User: The target is a serine aminopeptidase S33 domain-containing protein from Thermotogota: MSILESFTLGEKGKRIFGIVECPATGKSFPTVLMFHGFTGEHIVSTFKFPRLSRRLVEKGIATVRFDFRGSGDSEGEFSEMSPLTELRDAEEVYSFVRSREWCSDRLGVVGYSLGGMVGSLFAGRHPEIKALLLWSPVIMNQEFFNRKDYTFESAEDYKDVLGLKLGSIFFDDGRSVDASEELKSYDGDLLIVHGSDDESVPYLPVKKYAFDRGLKLHTVEGANHKYQRIDWIEELFSVSSEFLAKTLL

The starting minibinder is: SYHLDLVKESIEEARELDPKEGYKLLLYAYRYIRIYGGEDDPEAQETKEYLENTLIPEYREMAQ

Computed backbone of the complex, before any changes:
Amino acid sequence: MSILESFTLGEKGKRIFGIVECPATGKSFPTVLMFHGFTGEHIVSTFKFPRLSRRLVEKGIATVRFDFRGSGDSEGEFSEMSPLTELRDAEEVYSFVRSREWCSDRLGVVGYSLGGMVGSLFAGRHPEIKALLLWSPVIMNQEFFNRKDYTFESAEDYKDVLGLKLGSIFFDDGRSVDASEELKSYDGDLLIVHGSDDESVPYLPVKKYAFDRGLKLHTVEGANHKYQRIDWIEELFSVSSEFLAKTLL
Amino acid sequence: SYHLDLVKESIEEARELDPKEGYKLLLYAYRYIRIYGGEDDPEAQETKEYLENTLIPEYREMAQ
């Protein structure tokens, strides 16, 4: 018995598409924004975001999931997307969400993969965020973005990634910030969930970072980046919904 | 390399942990170097073999 509504934000040609899911009863709810990963969209493969959202709504937590510009049903070009354009998109969605009568002052963020980098930057800049949940996050972004020998001959050049045009701005902006440092400014509740056998975002650096910072890390033993087994993904949802309920309710 | 340095740090940390916790850390380090260690880096391959053939078996015994 939930309310499910789509929204769009921004100017024609640059619109952001998203979904609000609210409990059917009550007037004002703790609210969680959900940030998808690289080449993703507001549903996330194997439907992880709607599946988590339904669990949260059953507990009285509203959710907002959306497509960053250049992805999914949002407008804009993927070749103009970067972690910083995604952070700006998140700020726009956040402003919209904060203006809604159903959005209380108890706020959380879920960030998956690259969306975990965006979530880390966002939470580090927004002290009112009370809960940050990171799924297999890109936090050591300096290592990731500085290692490549990608060369771009012009601003119009791109690399072919899965049939998408990846522009130089992705790397330039990705190198211009340090998520691991900015996350130090976040002092709310934080849980990192990560598969020990993640082939896309390495587990061990995240484990060391969490240990050095005294952060909570939940390891899904044997899990890959996309949690592609029933037991892995059920563990992911269980610890996630428990964390968000405990911190926001 | 960054990856190899992190694995070597993890090995040193494991030596200072309770054997059960050290064993878990060595398993994570082994999984990590298997994926990210680089097949043509001789030092990474030596470290992977050291974990597999020496450290992990030793810690498994100690962690009983």
């Amino acid at each position: 018995m939930s309310i499910l509504e789509s929204f769009t934000l921004g100017e024609k040609g640059k619109r952001i598409f998203g979904i609000v899911e609210c409990p059917a009863t009550g007037k004002s709810f703790p609210t969680v924004l959900m940030f998808h990963g690289f080449t993703g969209e507001h549903i996330v493969s194997t439907f992880k975001f709607p599946r988590l959202s339904r669990r949260l709504v059953e507990k009285g937590i509203a959710t907002v999931r959306f497509d960053f510009r250049g992805s999914g049903d949002s407008e804009g070009e993927f070749s103009e997307m970067s972690p910083l354009t995604e952070l700006r998109d998140a700020e726009e969605v956040y402003s919209f969400v904060r203006s809604r009568e159903w959005c209380s002052d108890r706020l959380g963020v879920v960030g998956y993969s690259l969306g975990g980098m965006v979530g880390s930057l966002f939470a580090g800049r927004h002290p009112e965020i009370k809960a940050l949940l990171l799924w297999s996050p890109v936090i050591m972004n300096q290592e990731f973005f500085n290692r490549k020998d990608y060369t771009f001959e012009s601003a119009e050049d791109y690399k072919d990634v899965l049939g998408l045009k990846l522009g130089s701005i992705f790397f330039d902006d990705g190198r211009s910030v340090d998520a691991s440092e900015e996350l130090k400014s976040y002092d709310g509740d934080l849980l990192i969930v990560h598969g020990s056998d993640d082939e896309s975002v390495p587990y061990l650096p995240v484990k060391k970072y969490a240990f050095d910072r005294g952060l909570k890390l939940h390891t899904v033993e044997g899990a890959n980046h996309k949690y592609q087994r029933i037991d892995w993904i059920e563990e992911l949802f269980s610890v996630s919904s428990e964390f968000l309920a405990k911190t926001l309710l | 390399s960054y990856h190899l340095d992190l694995v070597k740090e993890s090995i040193e940390e494991a030596r200072e942990l309770d054997p059960k916790e050290g064993y878990k850390l060595l398993l994570y380090a082994y999984r990590y170097i298997r994926i990210y260690g680089g097949e043509d880096d001789p030092e990474a391959q030596e470290t992977k073999e050291y974990l597999e053939n020496t450290l992990i078996p030793e810690y498994r015994e100690m962690a009983q």

Where does it sit?

Advisor: Two of its helices cover the target's Pro202 to Lys208, with Glu143, Ser196 to Glu199 and Glu221 nearby. All structures and outcomes here are computed predictions, not measurements. Each trial alters the template, the best design so far.

User: Take E9V/Y32R. The binder's Glu9 grazes the target's Lys208, while Tyr32 rests on Pro202, Leu204 and Pro205. Would the complex be more or less stable?

Advisor: Less stable, by prediction, and no reliable pose emerges. Charged arginine probably suits that nonpolar patch poorly, though either change could be responsible.

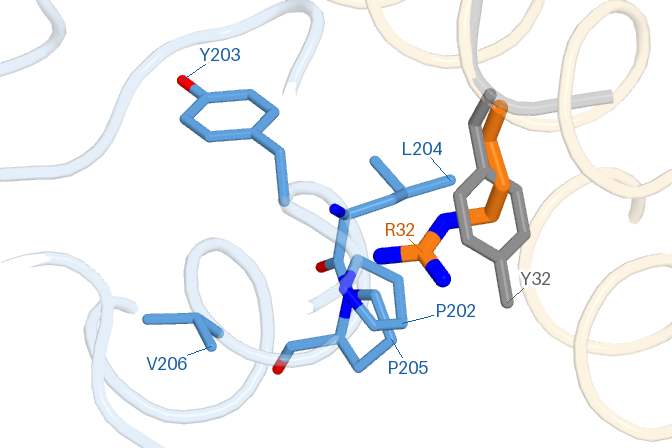
Y32R overlaid near the target's Pro202, Leu204 and Pro205, with old side chains gray, new ones orange and target residues blue. The close-ups each come from a single predicted structure, whose polar contacts are dashed; only those that persist from model to model count as bonds in the text.

User: In H3F/Y28H, His3 has no lasting contact, while Tyr28 touches the target's Ser196, Tyr203 and Lys207 and hydrogen-bonds to Glu221. Does this variant hold on more tightly?

Advisor: Seemingly not; its predicted grip stays similar. Phe3 makes no steady contact either. His28 loses Lys207 but keeps the rest, suggesting another hydrogen-bonding ring can serve.

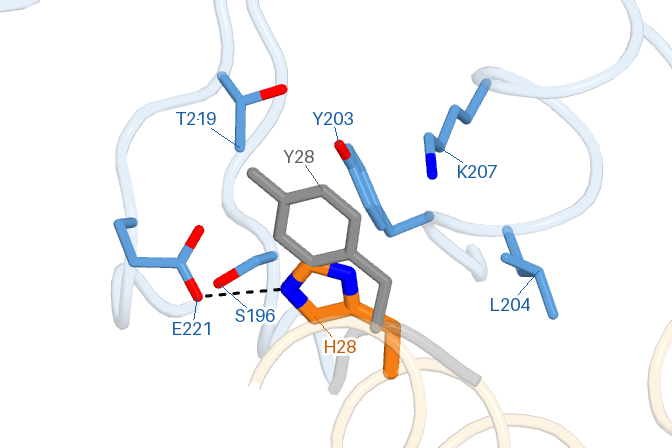
Y28H beside the target's Ser196, Tyr203 and Glu221.

User: With L6V/E16K, which way does affinity move? Leu6 lies against the target's Leu204, Pro205 and Lys208; Glu16 has no stable partner.

Advisor: Sharply upward in the prediction, so this becomes the template. Val6 keeps Leu204 and Pro205, and Lys16 finds no steady partner. Compact valine may fit better, but the contacts don't explain the gain.

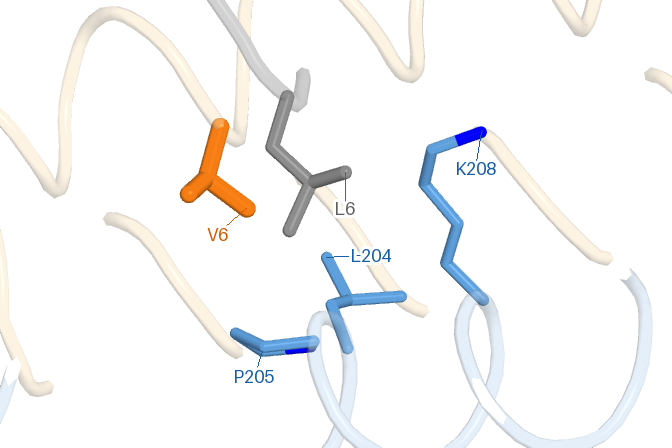
L6V beside the target's Leu204, Pro205 and Lys208.

User: For K24H/A29I, Lys24 makes no lasting contact and Ala29 brushes the target's Leu204. Can this out-bind the template?

Advisor: No, it is predicted to fall far short, with no dependable pose. The sparse contacts leave the cause unclear.

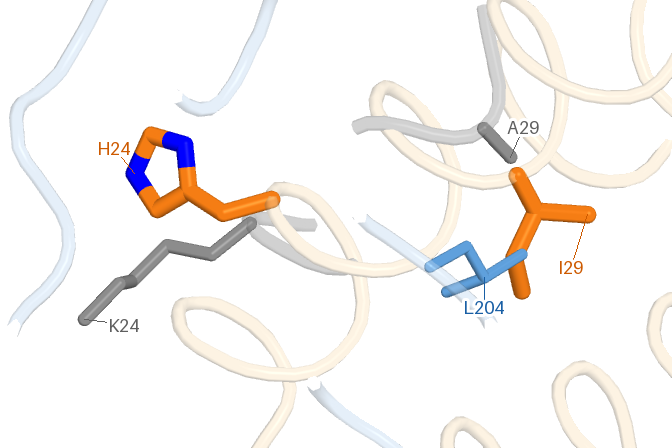
K24H/A29I with the target's Leu204.

User: Y2V/L25P replaces Tyr2, which meets the target's Glu143 and Pro205, and Leu25, which grazes Leu204. Is it worse at binding?

Advisor: Yes, much worse as modelled, and its placement is uncertain. Proline may disrupt the binder's second helix, and valine has less reach than tyrosine.

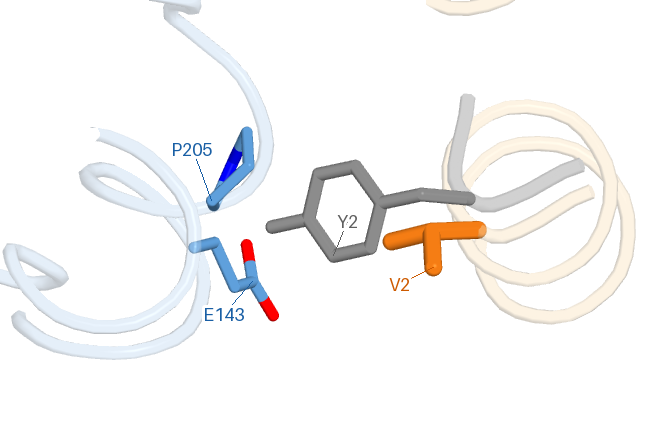
Y2V near the target's Glu143 and Pro205.

User: Tell me whether E9V/E13N leaves binding better or worse. Glu9 skims the target's Lys208; Glu13, initially salt-bridged to it, now has no steady contact.

Advisor: Much better, by prediction, and both changes join the template. Val9 packs against Lys208, while Asn13 touches Phe211 and hydrogen-bonds to Asp212. The binder's Val6 gains Lys208, Ser10 gains Leu204 and Lys16 gains Phe211, though contacts with Asp197 and between Tyr28 and Lys207 go. Shedding negative charge near Asp212 plausibly lets the first helix settle.

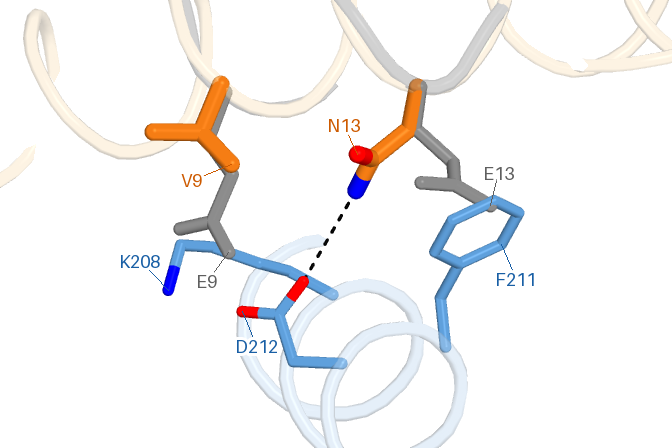
E9V/E13N overlaid by the target's Lys208, Phe211 and Asp212.

User: In L25A/A29I, Leu25 now leans on the target's Lys207, and Ala29 just reaches Leu204. What happens to the complex's stability?

Advisor: It is predicted to drop. Ile29 packs against Leu204, but Ala25 hardly reaches Lys207. Lost packing may outweigh the gain, or isoleucine may be too bulky.

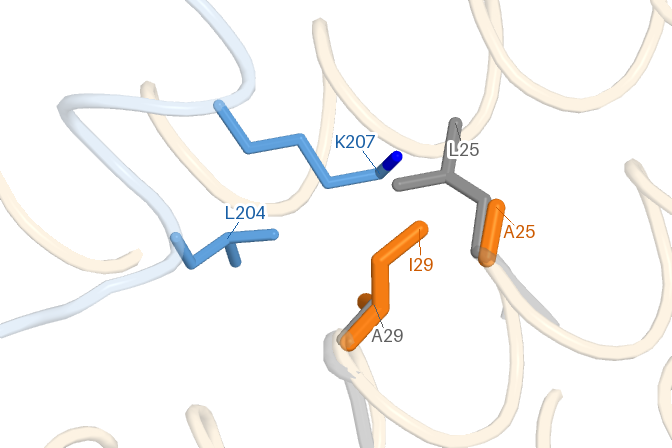
L25A/A29I beside the target's Leu204 and Lys207.

User: Does Y28F/Y32D grip more tightly? Tyr28 contacts the target's Tyr203 and bonds to Glu221; Tyr32 covers Pro202, Leu204 and Pro205.

Advisor: Seemingly not; the predicted grip loosens greatly, without a trustworthy pose. Phenylalanine lacks the hydrogen-bonding hydroxyl, and aspartate brings charge to a nonpolar patch. Either could hurt.

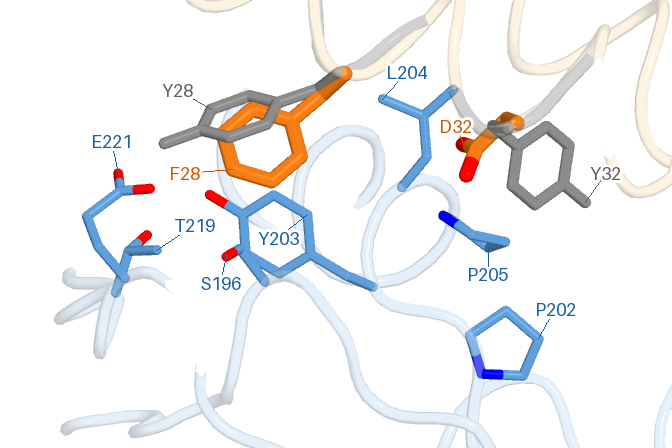
Y28F/Y32D overlaid near the target's Pro202, Tyr203, Leu204 and Glu221.

User: V6L/V9E restores two starting residues. Both valines touch the target's Lys208, and Val6 also meets Leu204 and Pro205. Where does affinity go?

Advisor: Steeply downward, as computed. Leu6 keeps those partners and Glu9 forms a salt bridge with Lys208, yet the binder's Ser10 loses Leu204, and Asn13 loses Phe211 and Asp212. Longer side chains may prop the helix away.

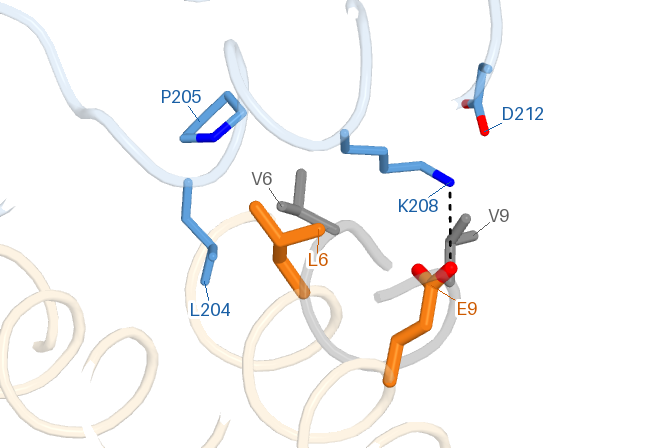
V6L/V9E by the target's Leu204, Pro205, Lys208 and Asp212.

User: Y28Q/Y32A removes the rings on the target's Tyr203 and Glu221 and on its Pro202, Leu204 and Pro205. Can it beat the template?

Advisor: No, predicted binding falls short, and the binder shifts. Gln28 bonds to Ser196's backbone and touches Tyr203 and Leu204, while Ala32 keeps only the prolines. The binder's Tyr2 gains hydrogen bonds, but Val9 and Ser10 lose contact. The rings probably help set the orientation.

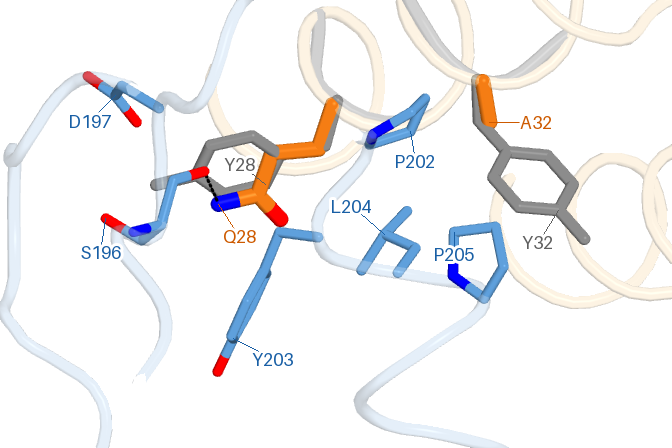
Y28Q/Y32A overlaid near the target's Ser196, Pro202, Tyr203 and Pro205.

User: Is V6A/N13D a worse binder? Val6 sits on the target's Leu204, Pro205 and Lys208; Asn13 meets Phe211 and Asp212.

Advisor: Yes, far worse in the model, with no convincing pose. Alanine may underfill its spot, and aspartate could repel Asp212.

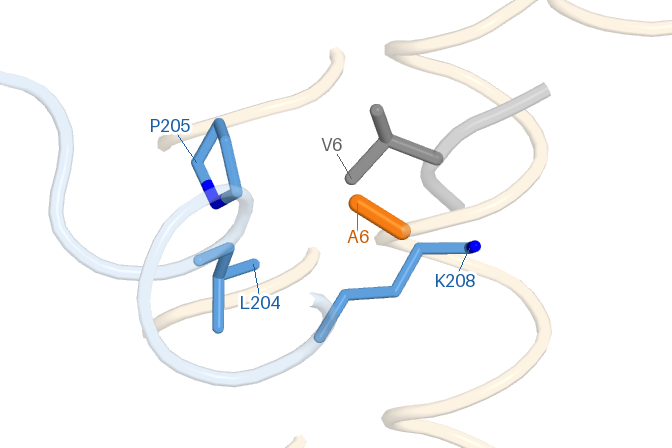
V6A beside the target's Leu204, Pro205 and Lys208.

User: V6D/L25W replaces that same valine and the leucine on the target's Lys207. Is binding better or worse?

Advisor: Much worse, by prediction. Trp25 spreads across Leu204, Lys207, Lys208 and Phe211, but Asp6 lies near the like-charged Glu143, and Asn13's bond to Asp212 disappears. Repulsion, crowding or both may be responsible.

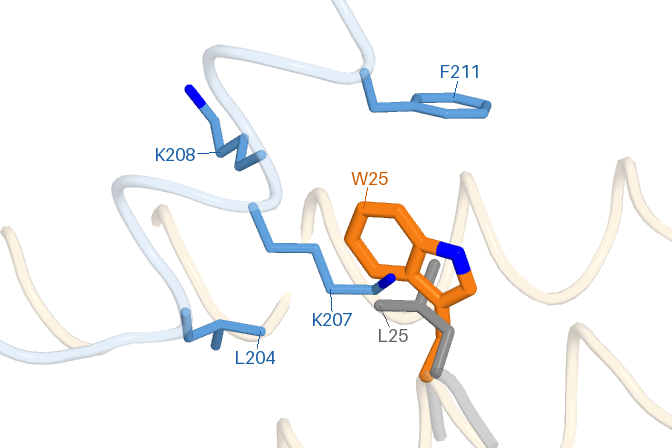
L25W by the target's Leu204, Lys207, Lys208 and Phe211.

User: With V9R/L17M, Val9 touches the target's Lys208 and the loop residue Leu17 touches Phe211. Would the complex gain or lose stability?

Advisor: It is expected to lose a great deal. Neither new residue holds a contact, the binder moves, and Asn13 leaves Phe211. Arginine may be repelled by Lys208, though methionine could contribute.

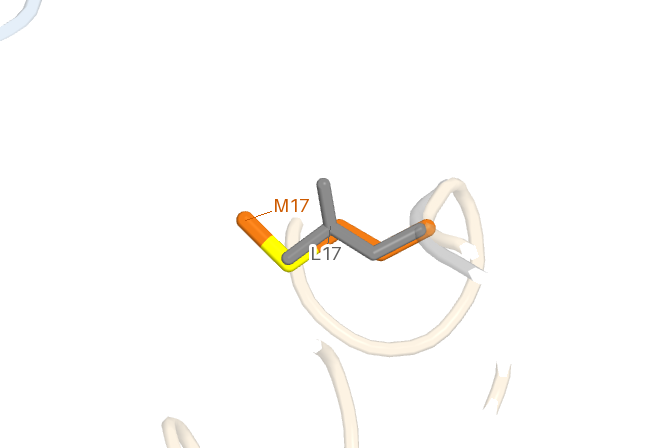
L17M overlaid, with no target residue close enough to draw.

User: Does Y2S/V6L hold more tightly? Tyr2 rests on the target's Glu143, and Val6 on Leu204, Pro205 and Lys208.

Advisor: Seemingly not; its modelled hold is far weaker. Ser2 scarcely reaches Glu143. Leu6 keeps valine's partners, but Ser10 and Asn13 lose theirs, as with V6L/V9E. That repetition points toward leucine's extra length.

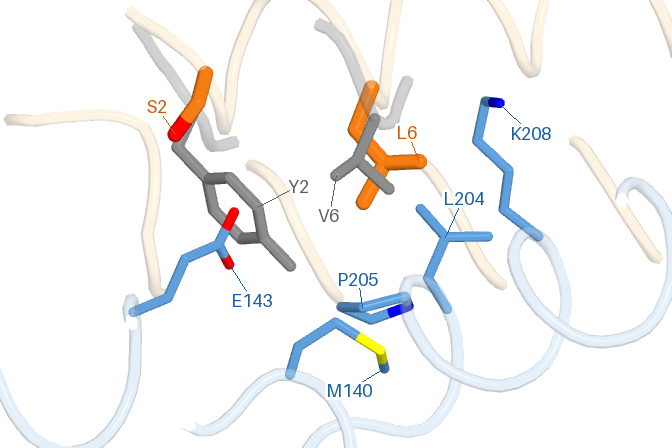
Y2S/V6L near the target's Glu143, Leu204, Pro205 and Lys208.

User: How does affinity move with Y2F/L25F? Tyr2 contacts the target's Glu143, and Leu25 its Lys207.

Advisor: Far downward, in the prediction. Phe2 has no steady contact, although the binder's His3 picks up Glu143. Phe25 touches Leu204, Lys207 and Phe211. The missing hydroxyl or added bulk may matter; the contacts don't settle which.

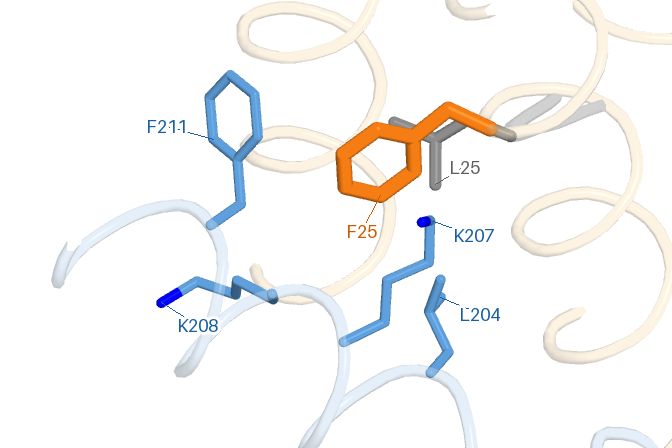
L25F by the target's Leu204, Lys207, Lys208 and Phe211.

User: Which design comes out best?

Advisor: The one carrying L6V/E9V/E13N/E16K, with a confidently modelled interface and far better predicted binding than the start: SYHLDVVKVSIENARKLDPKEGYKLLLYAYRYIRIYGGEDDPEAQETKEYLENTLIPEYREMAQ

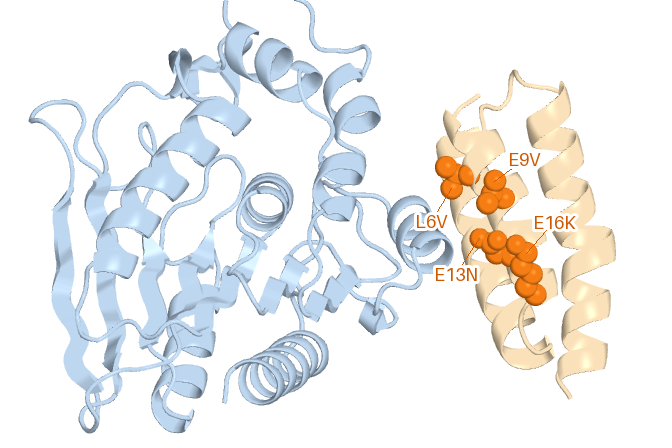
The final complex, target pale blue and binder pale orange, with side chains differing from the start as orange spheres.

User: What does this target want from a binder?

Advisor: The predictions favor compact nonpolar side chains, valine here, at binder positions 6 and 9, against the target's Leu204, Pro205 and Lys208. They favor a neutral hydrogen-bonding residue at 13 for Asp212, with Lys16 and Leu17 joining it on Phe211. Tyr32 covers the proline patch, supported by Tyr36 on Pro202, and position 28 suits a ring that can bond to Glu221. Tyr2 on Glu143 and Leu25 on Lys207 are best kept.

They disfavor charge at 6, 9 or 32, an acid at 13, leucine or alanine at 6, isoleucine at 29, and proline, alanine or large rings at 25. Since changes come in pairs, these individual preferences remain inferences.